# Side chains at the interface of a minibinder and a phosphotransferase

The target is a phosphotransferase from Paenibacillus.

Target sequence: MNIQNLPIEIKEHIGKVQKITFPKQGHTSTVAILDTCDQKYIIKKTENDLYNEWLSDEYQVLQYLYHTGLPVPKVYSFHREDTSRWLLMDYIDGISLREFLSKMPDLQSKEKAIFNFR

Starting minibinder: MSKLLKLFLNSFNQLLDEAEMYEDDPEKFGDDFSSRSILFLALIKSVDPDLYKKIIKDSKDLKSFAKDLKKFRKKYSEEIVKAVEKHEKEQQ

Folding the sequences together gives this model.
């Protein structure tokens, strides 16, 4: 994944990408942080049938949770290509879930911070 | 099976499958596993905030949660299913 390979639908939504950062990657998807002049985004890409299905399920979970009023990242696009799926959502700056849960702060702080991604 | 219960089941089974890929070693987990874990816990909170608080109190951190997903399933799966079903009944 690089800036030139982003789908045009996504580029039209977010504008010019000034910086791309790759957090610790797993096996199921490529995850990147996209810096634009307006805000940061998270983008996820999957490239096989199984993980394309998993990303579609994640999109459905995010859409459901957003409508419950929980402070989850807003999803802006779920884009399908022949062998790939792309999910574009908010980047929420804050304490990572790993750091938050490792310190076990009070319940209100845990609930507010549970959806902060680095 | 209801649509909401399918979201719970798929979300948890994906965590379980991914944790097995990492040999249950939470130091190997990437950002994609962490985000799925957060979303699964948020699904629980959306239907039963009290059960969510119980689970969070029982789990020391994300590493503890991820390390013992089979133990988590054994301990909480029936309570989670009942919570989802109760929530759906109240929304009708």
């Amino acid at each position: 994944m690089n800036i030139q390979n982003l789908p045009i639908e996504i580029k039209e939504h977010i504008g010019k990408v000034q910086k791309i950062t790759f957090p610790k990657q797993g096996h199921t998807s490529t995850v990147a942080i996209l810096d634009t002049c307006d805000q940061k985004y998270i983008i996820k890409k999957t490239e096989n049938d199984l993980y394309n299905e998993w990303l579609s399920d994640e999109y459905q979970v995010l859409q459901y949770l957003y409508h419950t009023g929980l402070p989850v990242p807003k999803v802006y696009s779920f884009h399908r290509e022949d062998t790939s799926r792309w999910l574009l959502m908010d980047y929420i700056d804050g304490i990572s879930l790993r750091e938050f849960l490792s310190k076990m702060p009070d319940l209100q702080s845990k609930e507010k911070a549970i959806f902060n991604f680095r | 099976m209801s649509k909401l219960l399918k979201l719970f089941l798929n979300s948890f089974n994906q965590l379980l499958d991914e944790a097995e890929m990492y040999e249950d070693d939470p130091e190997k987990f990437g950002d994609d596993f962490s985000s799925r874990s957060i979303l699964f816990l948020a699904l629980i909170k959306s239907v039963d905030p009290d059960l969510y608080k119980k689970i969070i109190k029982d789990s020391k951190d994300l590493k503890s949660f991820a390390k013992d997903l089979k133990k988590f399933r054994k301990k909480y799966s029936e309570e989670i299913v009942k919570a989802v079903e109760k929530h759906e009944k109240e929304q009708q």

Every structure here is a prediction, and every verdict on binding is computed from those structures rather than measured.

## The binder's first two helices

Trial 1 makes Ser34→Gly + Ala42→Pro in the binder's helix 2. Ser34 has no stable partner, while Ala42 rests against target Leu65 and Phe115. This binder is predicted to fall far short of the starting design, which remains the current lead. No reliable bound arrangement emerges. Glycine and proline both tend to destabilize helices, so either could be responsible.

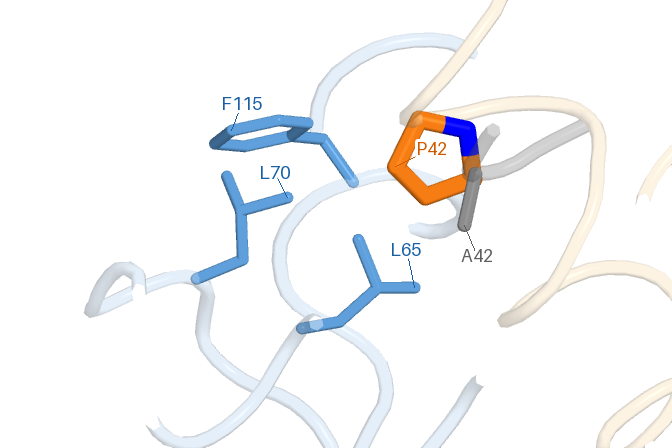
Ala42→Pro near target Leu65, Leu70 and Phe115, with the old side chain in gray, the new one in orange and target residues in blue. In every panel, a dashed line is a polar contact in that particular model; some don't hold up in repeat predictions, and the text doesn't count them.

Trial 2 makes Leu7→Met + Ser34→Asp. Leu7, in helix 1, lies against target Gln60, Val61 and Tyr64. Predicted recognition of the target is better, and this variant becomes the current lead. Met7 gives up Val61, while Asp34 forms a salt bridge with target Arg98. The new charge pair is the likelier source of the gain, though neither change is tested alone.

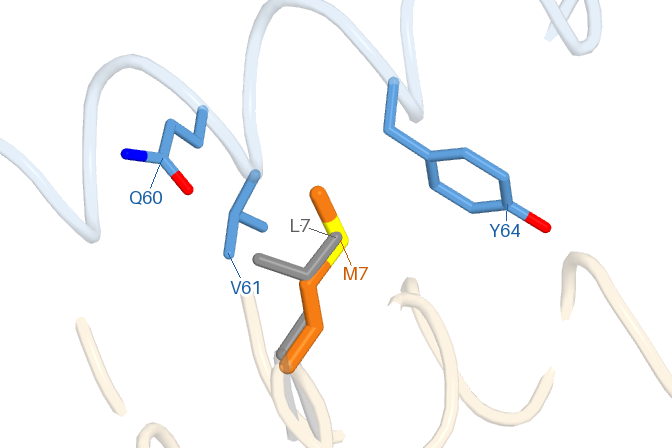
Leu7→Met beside target Gln60, Val61 and Tyr64.

Trial 3 makes Arg36→Leu in helix 2, where the arginine hydrogen-bonds to target Thr28 and leans on Trp54. The modelled affinity trails that of the current lead by a wide margin. The binder finds no convincing placement, suggesting that this site needs arginine's reach and polar tip, which leucine lacks.

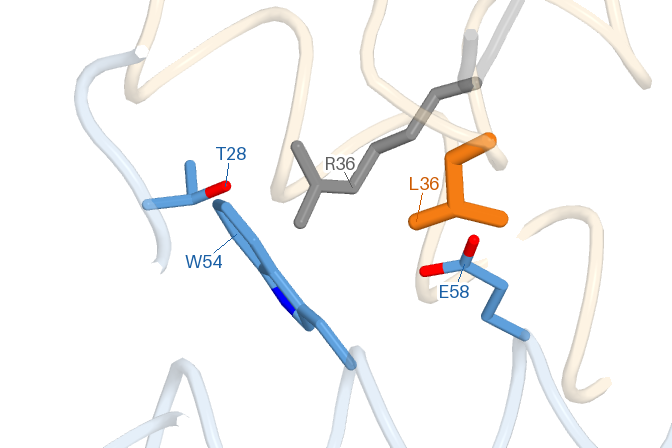
Arg36→Leu among target Thr28, Trp54 and Glu58.

## Loops and polar contacts

Trial 4 makes Ser59→Ala at a binder loop position with no lasting target contact. This binder is expected to roughly match the current lead, and is not kept. Ala59 finds no partner either. The binder shifts, gaining hydrogen bonds to the backbone of target Lys24 and losing the one from Arg36 to target Thr28, so that bond alone seems dispensable.

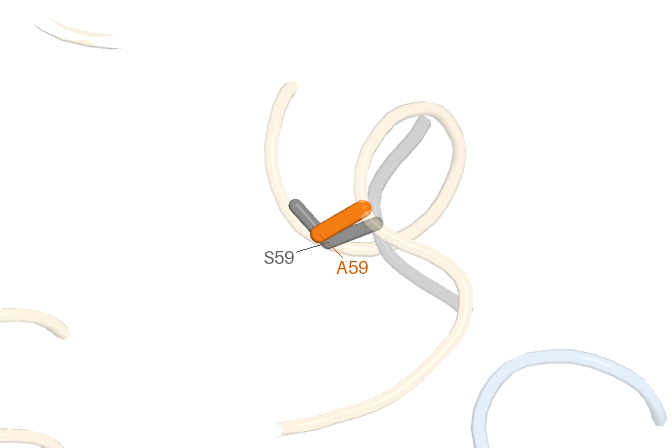
Ser59→Ala, with the old binder laid onto the new pose and no target residue close enough to draw.

Trial 5 makes Asp31→Glu in helix 2, where the aspartate pairs with target Arg98. Recognition is predicted to stay about the same, and the current lead stands. Glu31 leaves Arg98, touches target Pro23 and Val31, and makes a backbone hydrogen bond with Lys24. One set of contacts apparently compensates for the other.

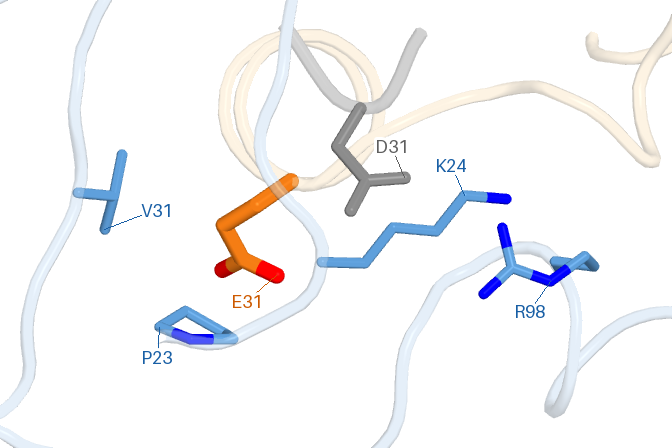
Asp31→Glu with target Pro23, Lys24, Val31 and Arg98.

Trial 6 makes Gln14→Arg + Lys53→Asn. Gln14, in helix 1, touches target Trp54 and hydrogen-bonds to Asp57; Lys53, in helix 3, has no regular partner. The computed affinity trails that of the current lead. Arg14 keeps Trp54 and forms a salt bridge with Asp57, while Asn53 stays unengaged. These contacts do not explain the loss.

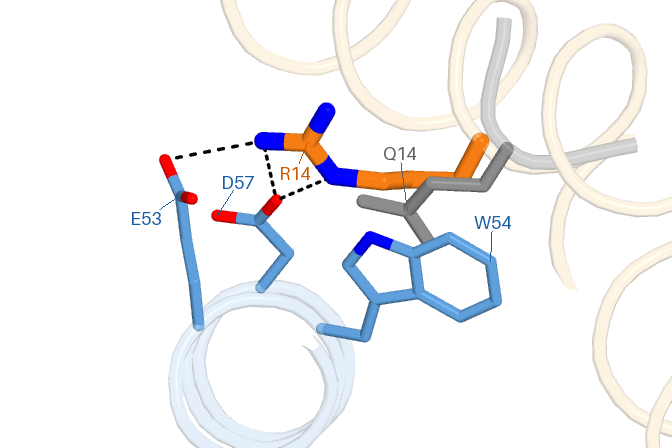
Gln14→Arg near target Glu53, Trp54 and Asp57.

Trial 7 makes Asp32→Gln + Ser46→Val in helix 2. Asp32 nestles into the target's Gly26–Thr28 loop, hydrogen-bonding to its backbone and the Thr28 side chain. Ser46 hydrogen-bonds to target Tyr64 and touches Thr68. This binder is predicted to underperform the current lead. Gln32 trades the bond to target His27 for bonds to Ser29, and Val46 reaches target Leu70 but cannot hydrogen-bond to Tyr64. Losing either the loop-bound charge or the hydroxyl could be the cost.

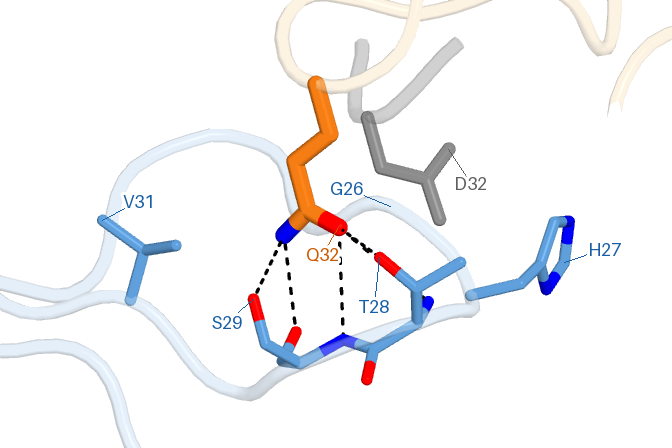
Asp32→Gln at the target loop from Gly26 to Ser29.

## The surface around target Tyr64

Trial 8 makes Leu43→Gln + Ser46→Asp. Leu43, in helix 2, fits against target Val61, Tyr64 and Leu65, near Ser46's bond to Tyr64. Modelled recognition is poorer than with the current lead. Gln43 retains only Val61, while Asp46 keeps the hydrogen bond and touches target Leu65 and Thr68. An amide and a charge probably suit this hydrophobic patch poorly, though their effects cannot be separated.

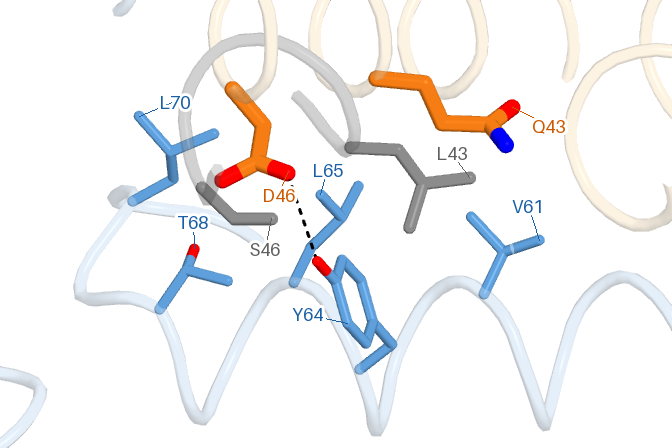
Leu43→Gln + Ser46→Asp against target Val61, Tyr64, Leu65 and Thr68.

Trial 9 makes Leu4→Phe + Met7→Tyr in helix 1. Both original residues touch target Tyr64, and Met7 also meets Gln60. The predicted affinity falls far below that of the current lead. Phe4 adds target Leu65, while Tyr7 hydrogen-bonds to Gln60 but leaves Tyr64. The binder moves, and its Glu18 and Arg36 come away from target Trp54, perhaps because the added rings are too bulky together.

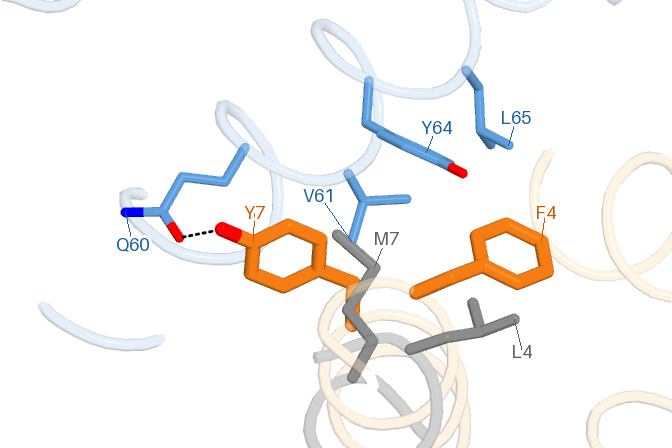
Leu4→Phe + Met7→Tyr beside target Gln60, Val61, Tyr64 and Leu65.

## Target Trp54 and the Gly26–Thr28 loop

Trial 10 makes Glu18→Leu in helix 1, where the glutamate lies against target Trp54. This binder is predicted to outbind the current lead and takes its place. Leu18 keeps that contact, and the binder resettles with its Lys28 and Phe29 against target His27. A nonpolar side chain probably covers the tryptophan ring more favorably than a carboxylate, which prefers water.

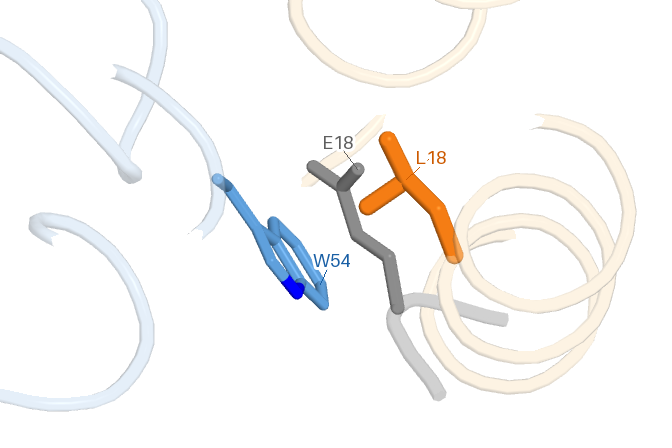
Glu18→Leu at target Trp54, with the old binder laid onto the new pose.

Trial 11 makes Asp32→Glu + Leu39→Ile. Asp32 grips the target loop, and Leu39, also in helix 2, contacts target Glu58, Val61 and Leu62. Computed recognition is poorer than with the current lead. Glu32 preserves the loop bonds, but Ile39 touches only Val61, and the shifted binder loses the bridge from Asp31 to target Arg98. Isoleucine's earlier branch may fill the site less well, or the longer acid may displace the helix.

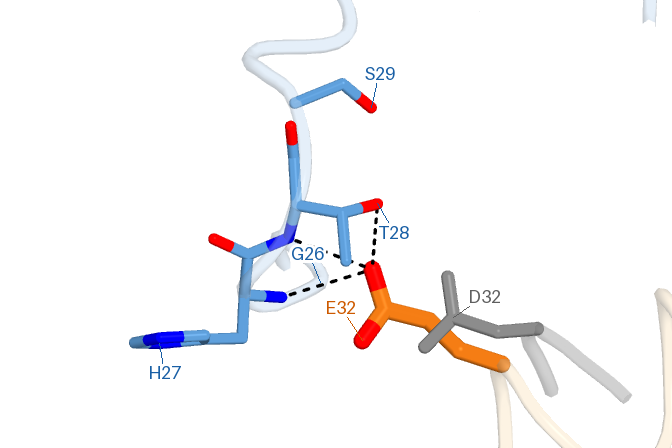
Asp32→Glu with target Gly26, His27, Thr28 and Ser29.

Trial 12 makes Leu4→Phe + Asp32→Arg, altering a contact with target Tyr64 and the same loop grip. The expected affinity trails that of the current lead. Phe4 stays on Tyr64. Arg32 abandons the loop for target Trp54 and a salt bridge with Glu58, coming close to the like charge of target Lys44, and the binder shifts. Arginine cannot accept the loop's hydrogen bonds as aspartate does, which plausibly contributes.

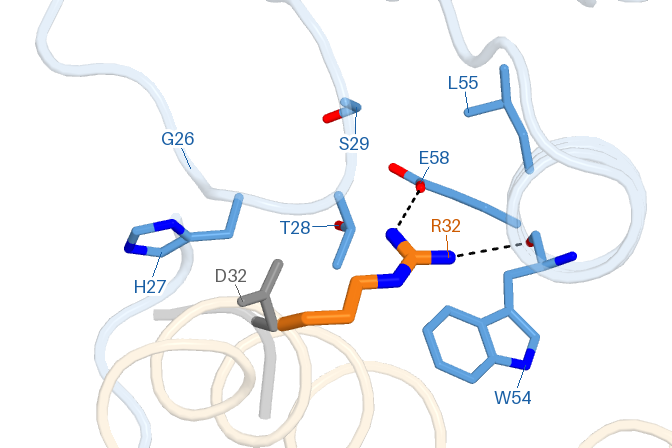
Asp32→Arg between the target's Gly26–Ser29 loop and its Trp54 and Glu58.

## The Tyr64 and Leu97 patches

Trial 13 makes Leu43→Phe + Leu62→Ala. Leu43 sits on target Val61, Tyr64 and Leu65, and Leu62, in helix 4, on target Leu97 and Arg98. This binder is predicted to underperform the current lead. Phe43 loses Leu65, and as the binder shifts, Ala62 leaves both partners for target Ile114. The ring may fit badly, the alanine may be too small, or both.

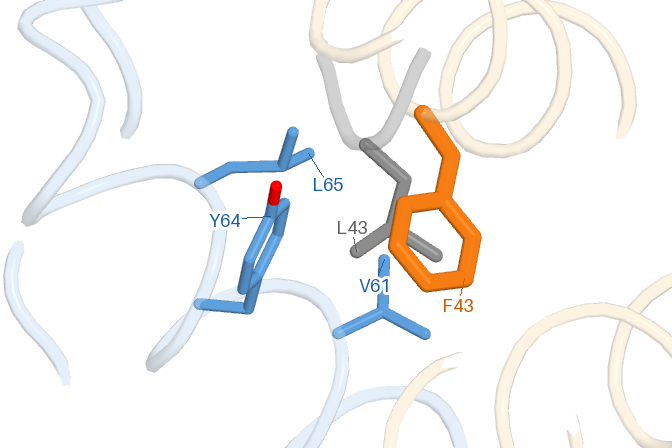
Leu43→Phe against target Val61, Tyr64 and Leu65.

Trial 14 makes Met7→Leu + Lys53→Asn. Met7 now touches target Gln60, Val61 and Tyr64, and Lys53 forms a salt bridge with target Glu111. Predicted recognition is better, making this the current lead. The restored Leu7 has the same partners, and Asn53 has none, so the contacts offer little explanation. Leucine's lower flexibility might help, but neither change can be credited alone. Lys53→Asn also appears in the weaker trial 6 variant, so it does not guarantee a gain.

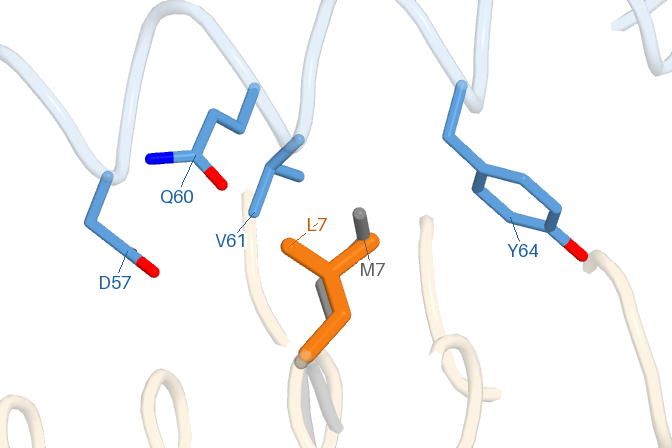
Met7→Leu near target Asp57, Gln60, Val61 and Tyr64.

Trial 15 makes Val47→Trp + Asp61→Phe. Val47, in helix 2, only grazes target Tyr64, and Asp61, in a loop, just brushes target Leu101. The modelled affinity lies far below that of the current lead. Trp47 presses on Tyr64 and hydrogen-bonds to it, while Phe61 finds no partner. The binder moves, and Asp31 loses its bridge to target Arg98. Extra bulk at the edges may unseat more valuable contacts.

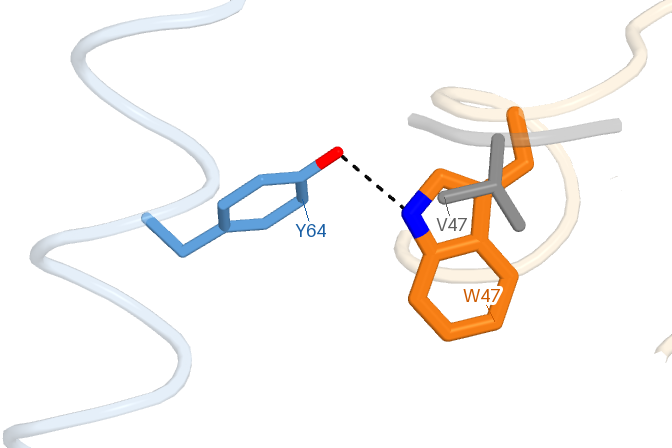
Val47→Trp beside target Tyr64.

Trial 16 makes Leu43→Phe + Glu78→Lys. Leu43 again starts on target Val61, Tyr64 and Leu65, while Glu78, in helix 4, has no persistent target contact. This binder is expected to underperform the current lead. Lys78 stays unengaged, Phe43 again loses Leu65, and the binder's Leu7 and Phe8 come off Tyr64. Both replacements tried at position 43 give up Leu65, suggesting that leucine's shape matters, although neither is tested alone.

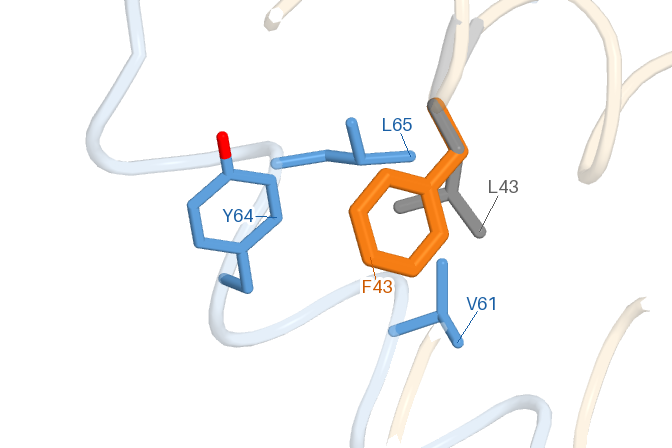
Leu43→Phe with target Val61, Tyr64 and Leu65.

Trial 17 makes Leu62→Asp, replacing the side chain that covers target Leu97 and Arg98. Computed recognition is poorer, and the current lead stands. Asp62 touches target Ala113 and forms no bridge with Arg98. The binder shifts, breaking the links from Asp31 to target Arg98 and from Asp34 to the backbone of target Leu97. As with alanine here, the likely problem is lost hydrophobic cover.

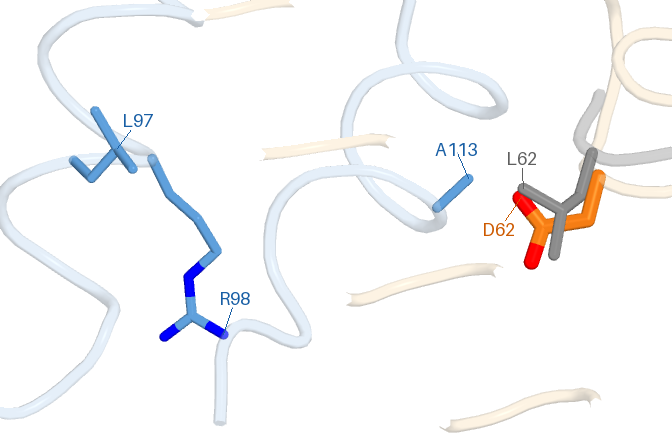
Leu62→Asp near target Leu97, Arg98 and Ala113.

## What the target wants from a binder

The best design overall comes from trial 14 and carries Glu18→Leu + Ser34→Asp + Lys53→Asn, with position 7 back at leucine. Its interface is modelled with confidence, and it is predicted to bind far better than the starting design.

Final minibinder: MSKLLKLFLNSFNQLLDLAEMYEDDPEKFGDDFDSRSILFLALIKSVDPDLYNKIIKDSKDLKSFAKDLKKFRKKYSEEIVKAVEKHEKEQQ

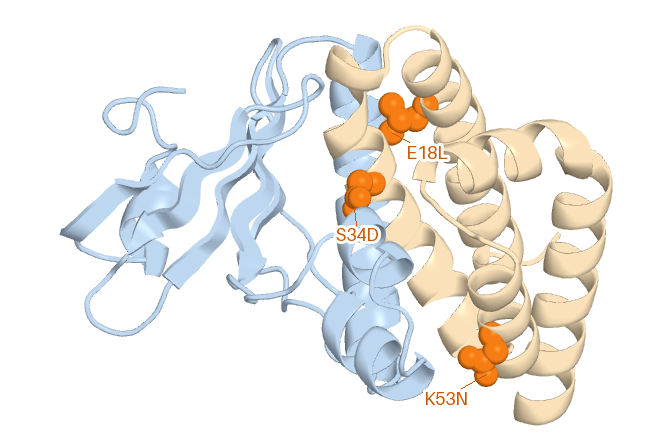
The final complex, with the target in pale blue, the binder in pale orange and side chains that differ from the start as orange spheres.

The predictions favor aliphatic side chains on the target's hydrophobic surfaces. Binder Leu4, Leu7, Leu39, Ala42 and Leu43 cover the area around target Val61, Tyr64 and Leu65, with Ser46 hydrogen-bonding at its edge. Binder Ile38 and Leu62 cover target Leu97, and Leu18 covers target Trp54. Of these, positions 18 and 62 have the support of single changes.

Among polar contacts, the predictions favor binder Asp32 in the target's Gly26–Thr28 loop, Asp34 against target Arg98, and Arg36, which ends up bonded to target Asp57 and the Trp54 backbone. Position 31 accepts either acid, and position 59 tolerates alanine.

They disfavor leucine at binder position 36 and aspartate at 62. On the weaker evidence of paired changes, they also argue against helix breakers in helix 2, larger rings or a polar residue 43 around target Tyr64, and longer side chains at position 32. A new salt bridge or hydrogen bond does not by itself signal better predicted binding, especially when established contacts give way to it.